Side-chain substitutions in a minibinder against a tRNA-binding domain

The starting design is a 63-residue minibinder that rests its second and third helices against the tRNA-binding domain of methionine--tRNA ligase from Cytophaga hutchinsonii. All structures and outcomes described here are computed predictions, and none comes from an experiment.

Target sequence: DFAKMDIRVATIIAAEKVAKTKKLLKLTLKTGIDERTVVSGIAEHFEPEAIIGQQVSLLANLAPREIKGIVSQGMILMAEDADGSLKFVQPAAVVNAGSMIG

Starting design: MSPEERRELLRRMRELMKKAETSLAEAVNSEFFLLYLEFRRSEEARRMIQEAMYEVRDRAFSN

The predicted pose of the binder on its target:
Amino acid sequence: DFAKMDIRVATIIAAEKVAKTKKLLKLTLKTGIDERTVVSGIAEHFEPEAIIGQQVSLLANLAPREIKGIVSQGMILMAEDADGSLKFVQPAAVVNAGSMIG
Amino acid sequence: MSPEERRELLRRMRELMKKAETSLAEAVNSEFFLLYLEFRRSEEARRMIQEAMYEVRDRAFSN
Repeated sequence: DFAKMDIRVATIIAAEKVAKTKKLLKLTLKTGIDERTVVSGIAEHFEPEAIIGQQVSLLANLAPREIKGIVSQGMILMAEDADGSLKFVQPAAVVNAGSMIG
Repeated sequence: MSPEERRELLRRMRELMKKAETSLAEAVNSEFFLLYLEFRRSEEARRMIQEAMYEVRDRAFSN
């Protein structure tokens, strides 16, 4: 379904490296309506413990995809700075998880 | 969408797909989302952009 994108704020409540990969983190996100798993290619940029509690922008209505045996339900959005560093796309102030973006 | 707008959208989409060869899918798709917001009044544009974002994700997890 390609009608409208559902982008919302989610909070990272757990994170761990995906076994036997260098690049993948398994994130558990609180979305205001559920807690879901998202696999993300950011492991080389962040330690899992350091990102728990961060608010992120979640593209929530992507069709689920199995990645390395894990069902991923969405994608977080990142900004890449000119120096190659990654930043989360997040609200300027803390909001309720599940707050709509866009 | 006017023919001029369609050509510009396609140009910008091609640039982002090229970026996807060297940048993280999450970062490229953040830029596709901004493009989506710019063109979202057009159903055709929404479809084109969303299809590209799925492609970017799928390429990233194919390796």

On binder helix 2, E26 hydrogen-bonds to target S40 and the backbone of G41 and M78, while F33 lies against the target's hydrophobic M5, I7 and L77. Helix 3 runs from target F2 and M5, past L62 and R65, to I67. Each mutant is compared with the parent sequence, meaning the best design so far, which at first is the starting design.

Binder R46 has no steady partner on the target, and M53 lies against target M5 and L59. What happens with R46Y and M53K together?

Prediction: The modelled interaction gets much weaker, and the mutant cannot be placed reliably on the target. A lysine charge beside hydrophobic residues is a plausible cause, although the two substitutions are not separated.

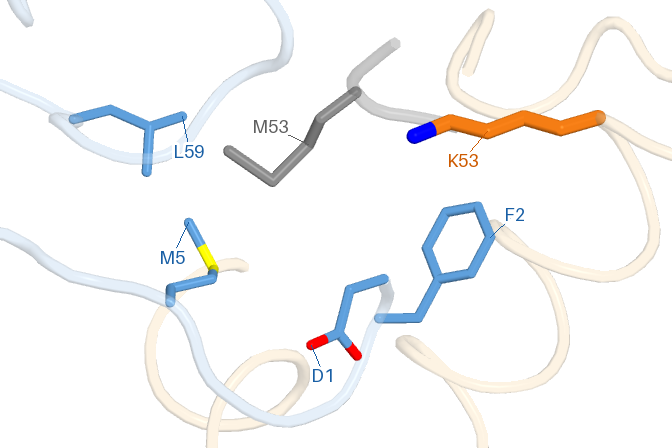
M53K overlaid on the parent's pose near target D1, F2, M5 and L59, with the old side chain gray, the new one orange and target residues blue. In every panel, a dashed line is a polar contact in that particular model; the discussion ignores those that don't recur across predictions.

Binder L37, on helix 2, only grazes target G102. How does L37H fare?

Prediction: Predicted binding is much weaker, with no dependable bound arrangement. So slight a contact does not explain this. The leucine may instead support the binder's own fold.

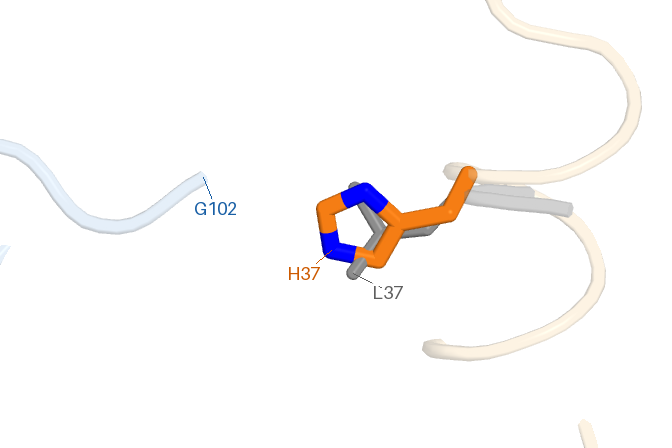
L37H beside target G102.

What if binder M53, next to target M5 and L59, takes the single substitution M53Y?

Prediction: This is predicted to impair binding, and the binder's placement becomes uncertain. The site may suit a flexible, nonpolar chain better than either a rigid ring or the earlier lysine.

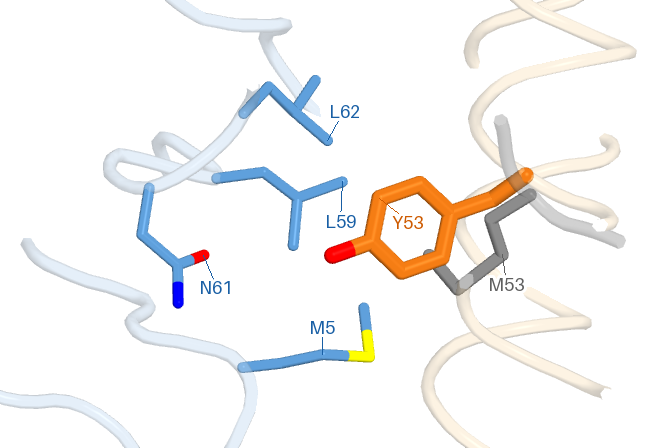
M53Y with target M5, L59, N61 and L62.

Binder A27, on helix 2, makes only glancing contact with target M78 and E80. What does A27W do?

Prediction: The substitution is predicted to be deleterious, and no clear binding mode emerges. There may be too little room here for tryptophan.

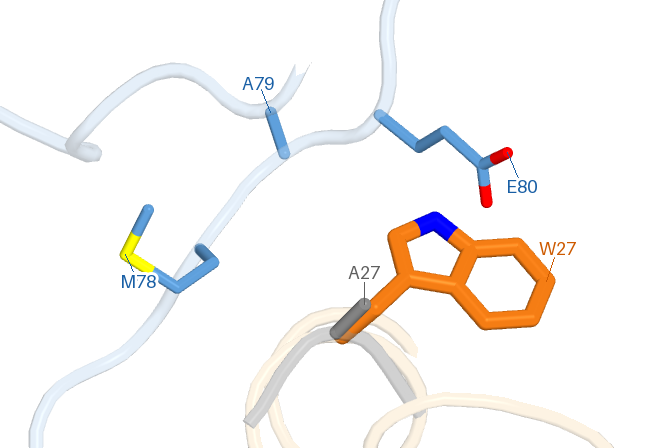
A27W near target M78, A79 and E80.

Binder D58, on helix 3, forms a salt bridge with target R65. What follows from D58W?

Prediction: It is predicted to be neutral. The tryptophan rests against target R65 and hydrogen-bonds to it through the binder backbone, perhaps offsetting the lost charge pair. Contacts elsewhere are both gained and lost, and the parent sequence keeps D58.

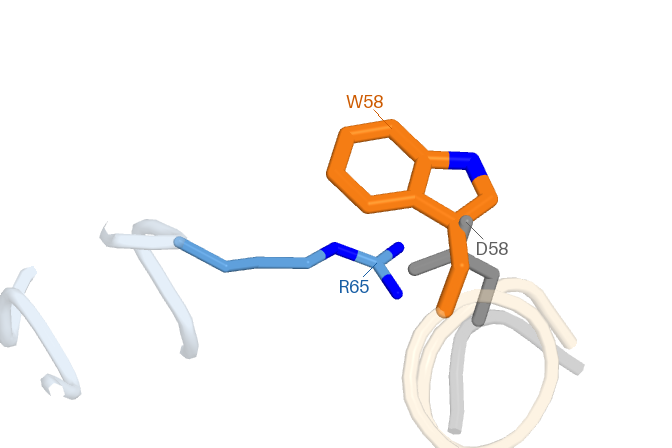
D58W beside target R65.

Binder S23, in a loop, hydrogen-bonds to target E80, and binder S30, on helix 2, touches target L77. What is the effect of S23K with S30T?

Prediction: The pair is predicted to impair binding severely, leaving no trustworthy pose to inspect. Lysine could disturb the loop leading into helix 2, or the branched threonine could sit poorly in that helix, but neither can be singled out.

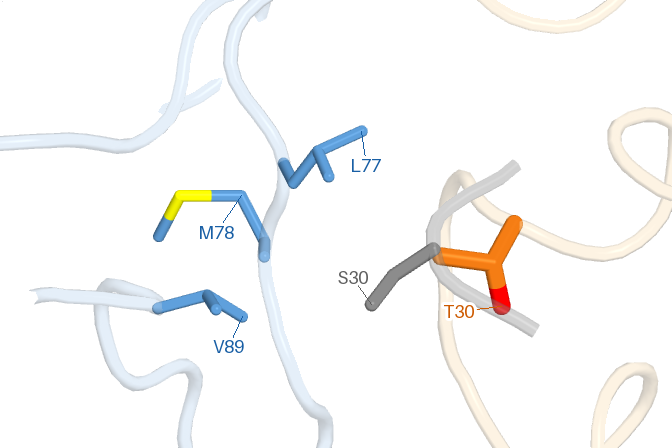
S30T with target L77, M78 and V89.

Near the end of helix 3, binder F61 leans on target L24 and I67. How does F61I compare?

Prediction: Predicted binding is about the same, so F61 stays. Isoleucine keeps the contact with target I67 and exchanges L24 for R65, suggesting that an aromatic ring is dispensable here.

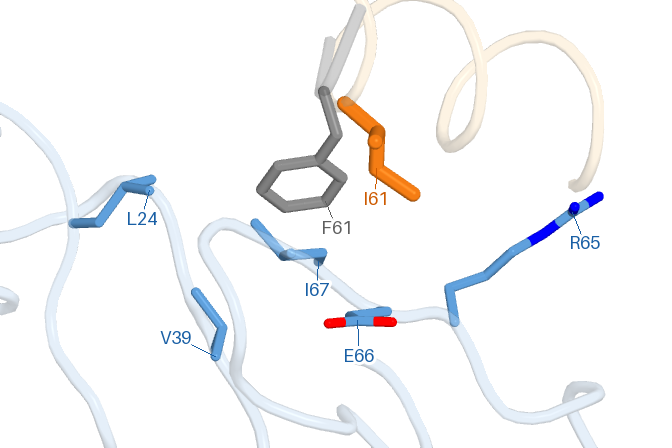
F61I among target L24, V39, R65, E66 and I67.

On helix 3, binder Q50 touches target F2 and M5, while binder Y54 lies over target L62 and A63 and hydrogen-bonds to the A63 backbone. What comes of Q50M with Y54E?

Prediction: The modelled interaction gets stronger, and this mutant becomes the parent sequence. M50 sits against target M5, while E54 keeps the contact with target L62 and the hydrogen bond to A63. Methionine may suit the nonpolar surface, and glutamate may benefit from the positive charge of target R65 nearby, but the credit belongs to the pair.

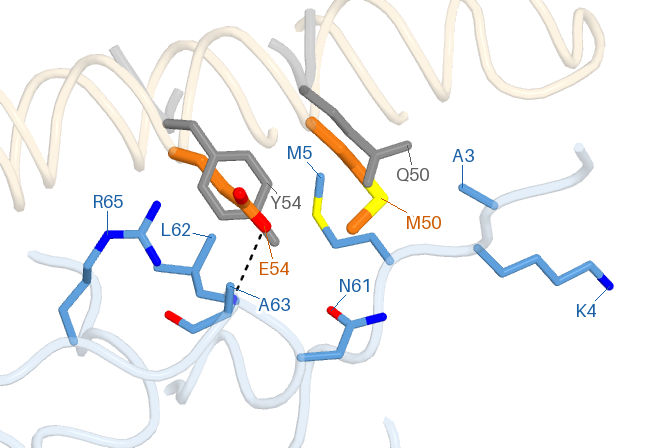
Q50M and Y54E with target M5, N61, L62, A63 and R65.

Binder E26 hydrogen-bonds to target S40, G41 and M78 and also touches M75 and I76, whereas binder L37 just reaches target G102. What do E26M and L37Q do together?

Prediction: Predicted binding is weaker. M26 contacts target G41, I42, M78 and L86 but makes none of the glutamate's hydrogen bonds, and Q37 still only grazes target G102. The lost bonds are a likely cost, though L37H suggests that position 37 could contribute too.

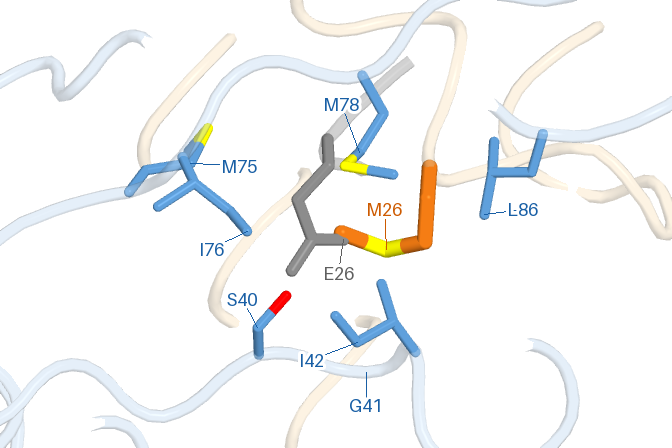
E26M among target S40, G41, I42, M78 and L86.

Binder A25, at the start of helix 2, touches target M75. What happens with A25P?

Prediction: The modelled interaction is essentially unchanged, and A25 is retained. Proline keeps the contact with target M75 and is probably tolerated because the first turn of a helix does not need its backbone NH.

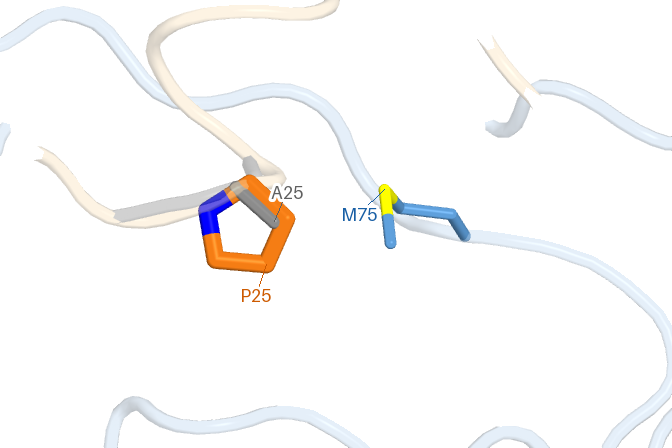
A25P beside target M75.

In the current parent sequence, binder S30 hydrogen-bonds to the backbone of target M78. How does S30F fare?

Prediction: It is predicted to be beneficial and is carried forward. The ring lies across target L77, M78, A79 and V89, and covering this hydrophobic patch appears to outweigh the serine's hydrogen bond. Size at position 30 is therefore unlikely to explain the earlier result with S23K and S30T.

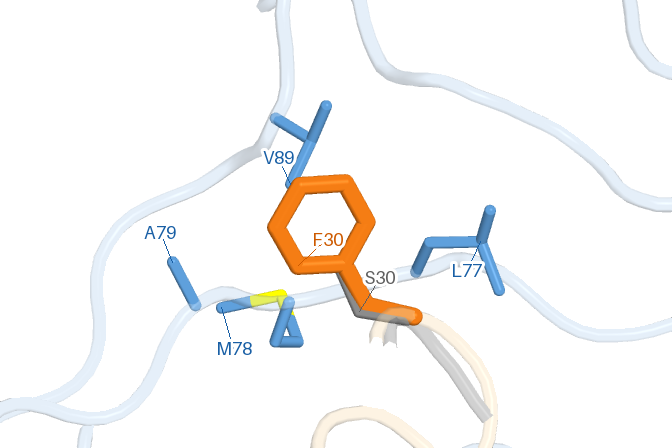
S30F with target L77, M78, A79 and V89.

Binder A25 contacts target M75, and binder M50 contacts target M5. What results from A25L with M50Y?

Prediction: The combination is predicted to be deleterious. L25 still touches target M75, and Y50 reaches target F2, M5, N61 and L62, hydrogen-bonding to the N61 backbone. Elsewhere, binder F33 loses target M5 and binder F61 loses target S40. Either larger side chain might shift the binder, but the contacts do not settle the cause.

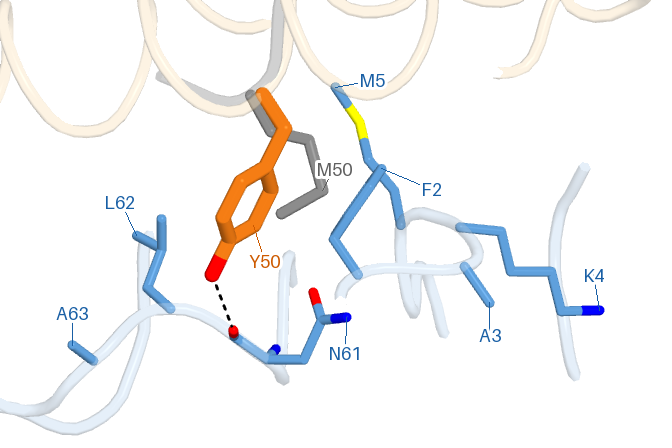
M50Y near target F2, M5, N61 and L62.

Binder F61 now rests against target L24, S40, I67 and M75. What does F61N do?

Prediction: The substitution is predicted to be neutral and is not kept. Of those target partners, asparagine retains only I67. As with F61I, this suggests that the ring's contacts contribute little.

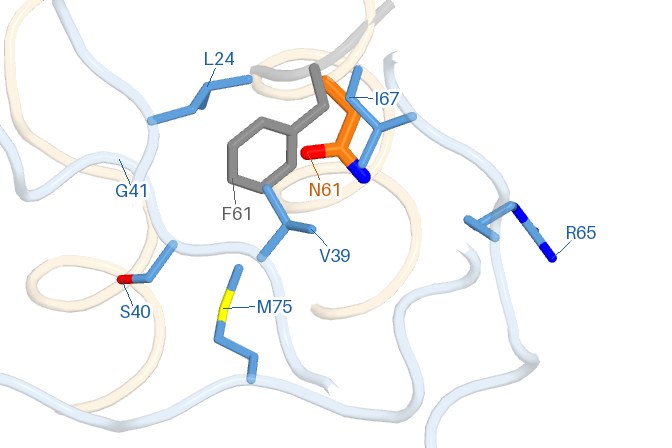
F61N among target L24, S40, I67 and M75.

With binder M50 still lying against target M5, what is the effect of M50F alone?

Prediction: Predicted binding is stronger, and F50 joins the parent sequence. Its ring meets target F2, M5, N61 and L62, and binder Y36 gains a contact with target F2. Fuller coverage of this largely nonpolar patch is the likely reason. Tyrosine reaches the same residues, so the earlier mutant's loss may stem from its hydroxyl group or from the accompanying A25L.

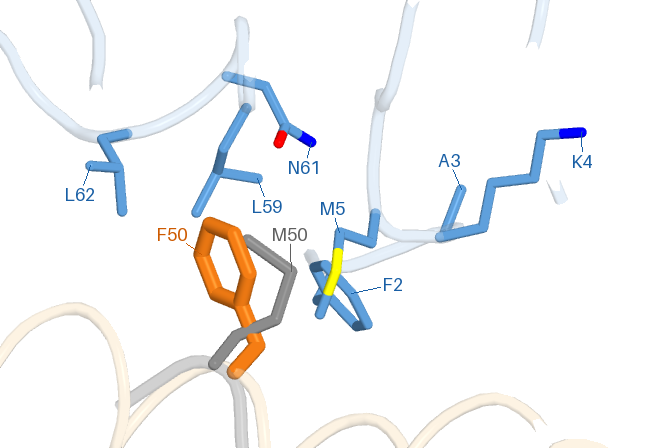
M50F with target F2, M5, L59, N61 and L62.

Binder E26 hydrogen-bonds to target S40, G41 and M78. Binder R57 touches target L62, M75 and the like-charged R65, and hydrogen-bonds to the A63 backbone. How do E26Y and R57F fare together?

Prediction: The modelled interaction gets far weaker. Y26 keeps the bonds to the target backbone at G41 and M78 but loses the one to S40. F57 lies against target L62, R65, I67 and M75, but neither it nor binder E54 now bonds to target A63. These polar losses seem to outweigh any relief of charge repulsion, although each substitution's share is unknown.

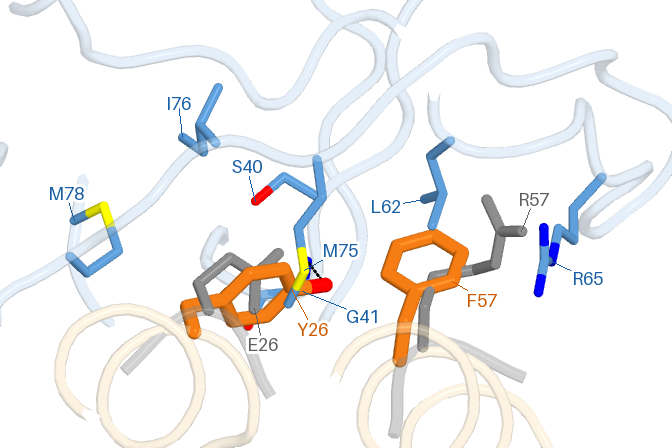
E26Y and R57F with target S40, G41, L62, R65, M75 and M78.

Binder F33 nestles among target M5, I7, L77 and I101, while binder F61 touches target L24, S40 and I67. What follows from F33M with F61W?

Prediction: This mutant is predicted to impair binding. M33 no longer reaches target I101, and W61 settles against target V39, R65, I67 and S72. Since position 61 tolerates other substitutions, poorer filling at position 33 is a reasonable explanation, though the tryptophan's bulk may also matter.

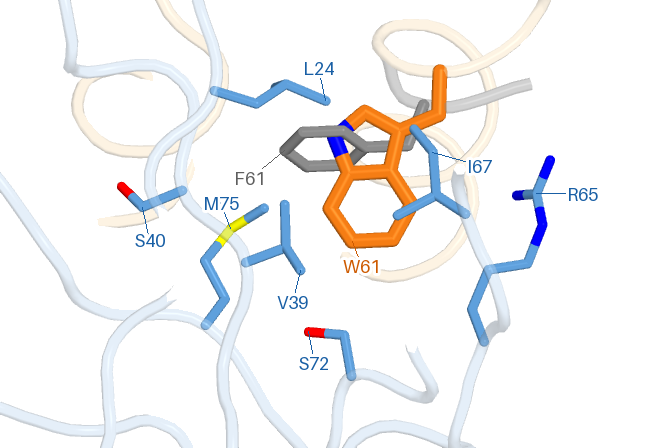
F61W near target V39, R65, I67 and S72.

Binder F33 occupies that same hydrophobic site, and binder L37 skims target G102. What happens with F33K and L37Q?

Prediction: Predicted binding is far weaker, and the binder finds no well-defined position. Burying a charge among target M5, I7, L77 and I101 would probably be costly, and L37Q may add to the loss.

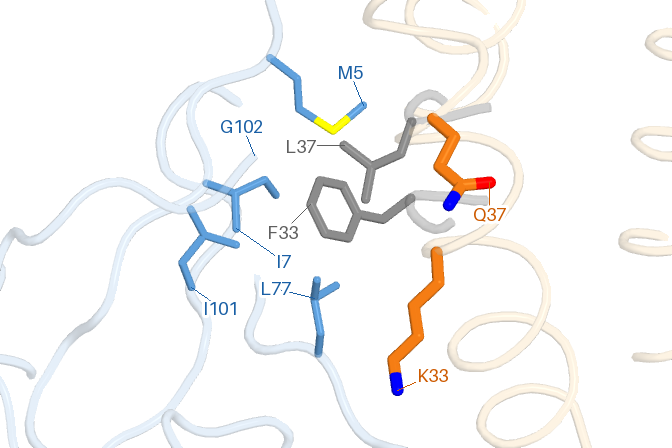
F33K and L37Q overlaid on the parent's pose, with target M5, I7, L77, I101 and G102.

The best design overall carries S30F, Q50F (by way of methionine) and Y54E. Its predicted binding is much stronger than that of the starting design, and its interface is modelled with confidence.

Final design: MSPEERRELLRRMRELMKKAETSLAEAVNFEFFLLYLEFRRSEEARRMIFEAMEEVRDRAFSN

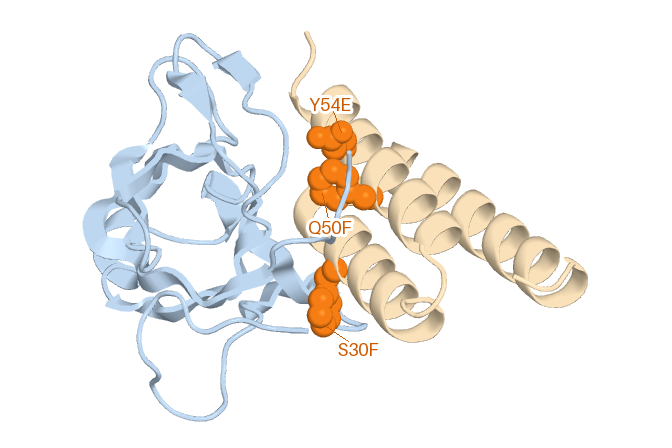
The whole final complex, with the target pale blue, the binder pale orange and the side chains that differ from the start as orange spheres.

Against this target, the predictions favor phenylalanines over the hydrophobic surface: binder F30 on target L77, M78, A79 and V89, binder F33 on target M5, I7, L77 and I101, and binder F50 on target F2, M5 and L62. Single substitutions support F30 and F50, while the case for F33 rests on paired ones. Beside these rings, a flexible methionine is preferred at binder position 53.

The predictions also favor polar anchors, again on the evidence of paired substitutions: binder E26 bonding to target S40 and G41, and binder E54 and R57 bonding to the backbone of target A63. Binder positions 58 and 61 appear more forgiving, and position 25 accepts proline. In the binder, the modelled results argue against lysine at the hydrophobic positions 33 and 53, large rings at 27 or 53, combining S23K with S30T, exchanging E26 and R57 together for aromatics, and putting a polar residue in place of L37, however little of the target it reaches.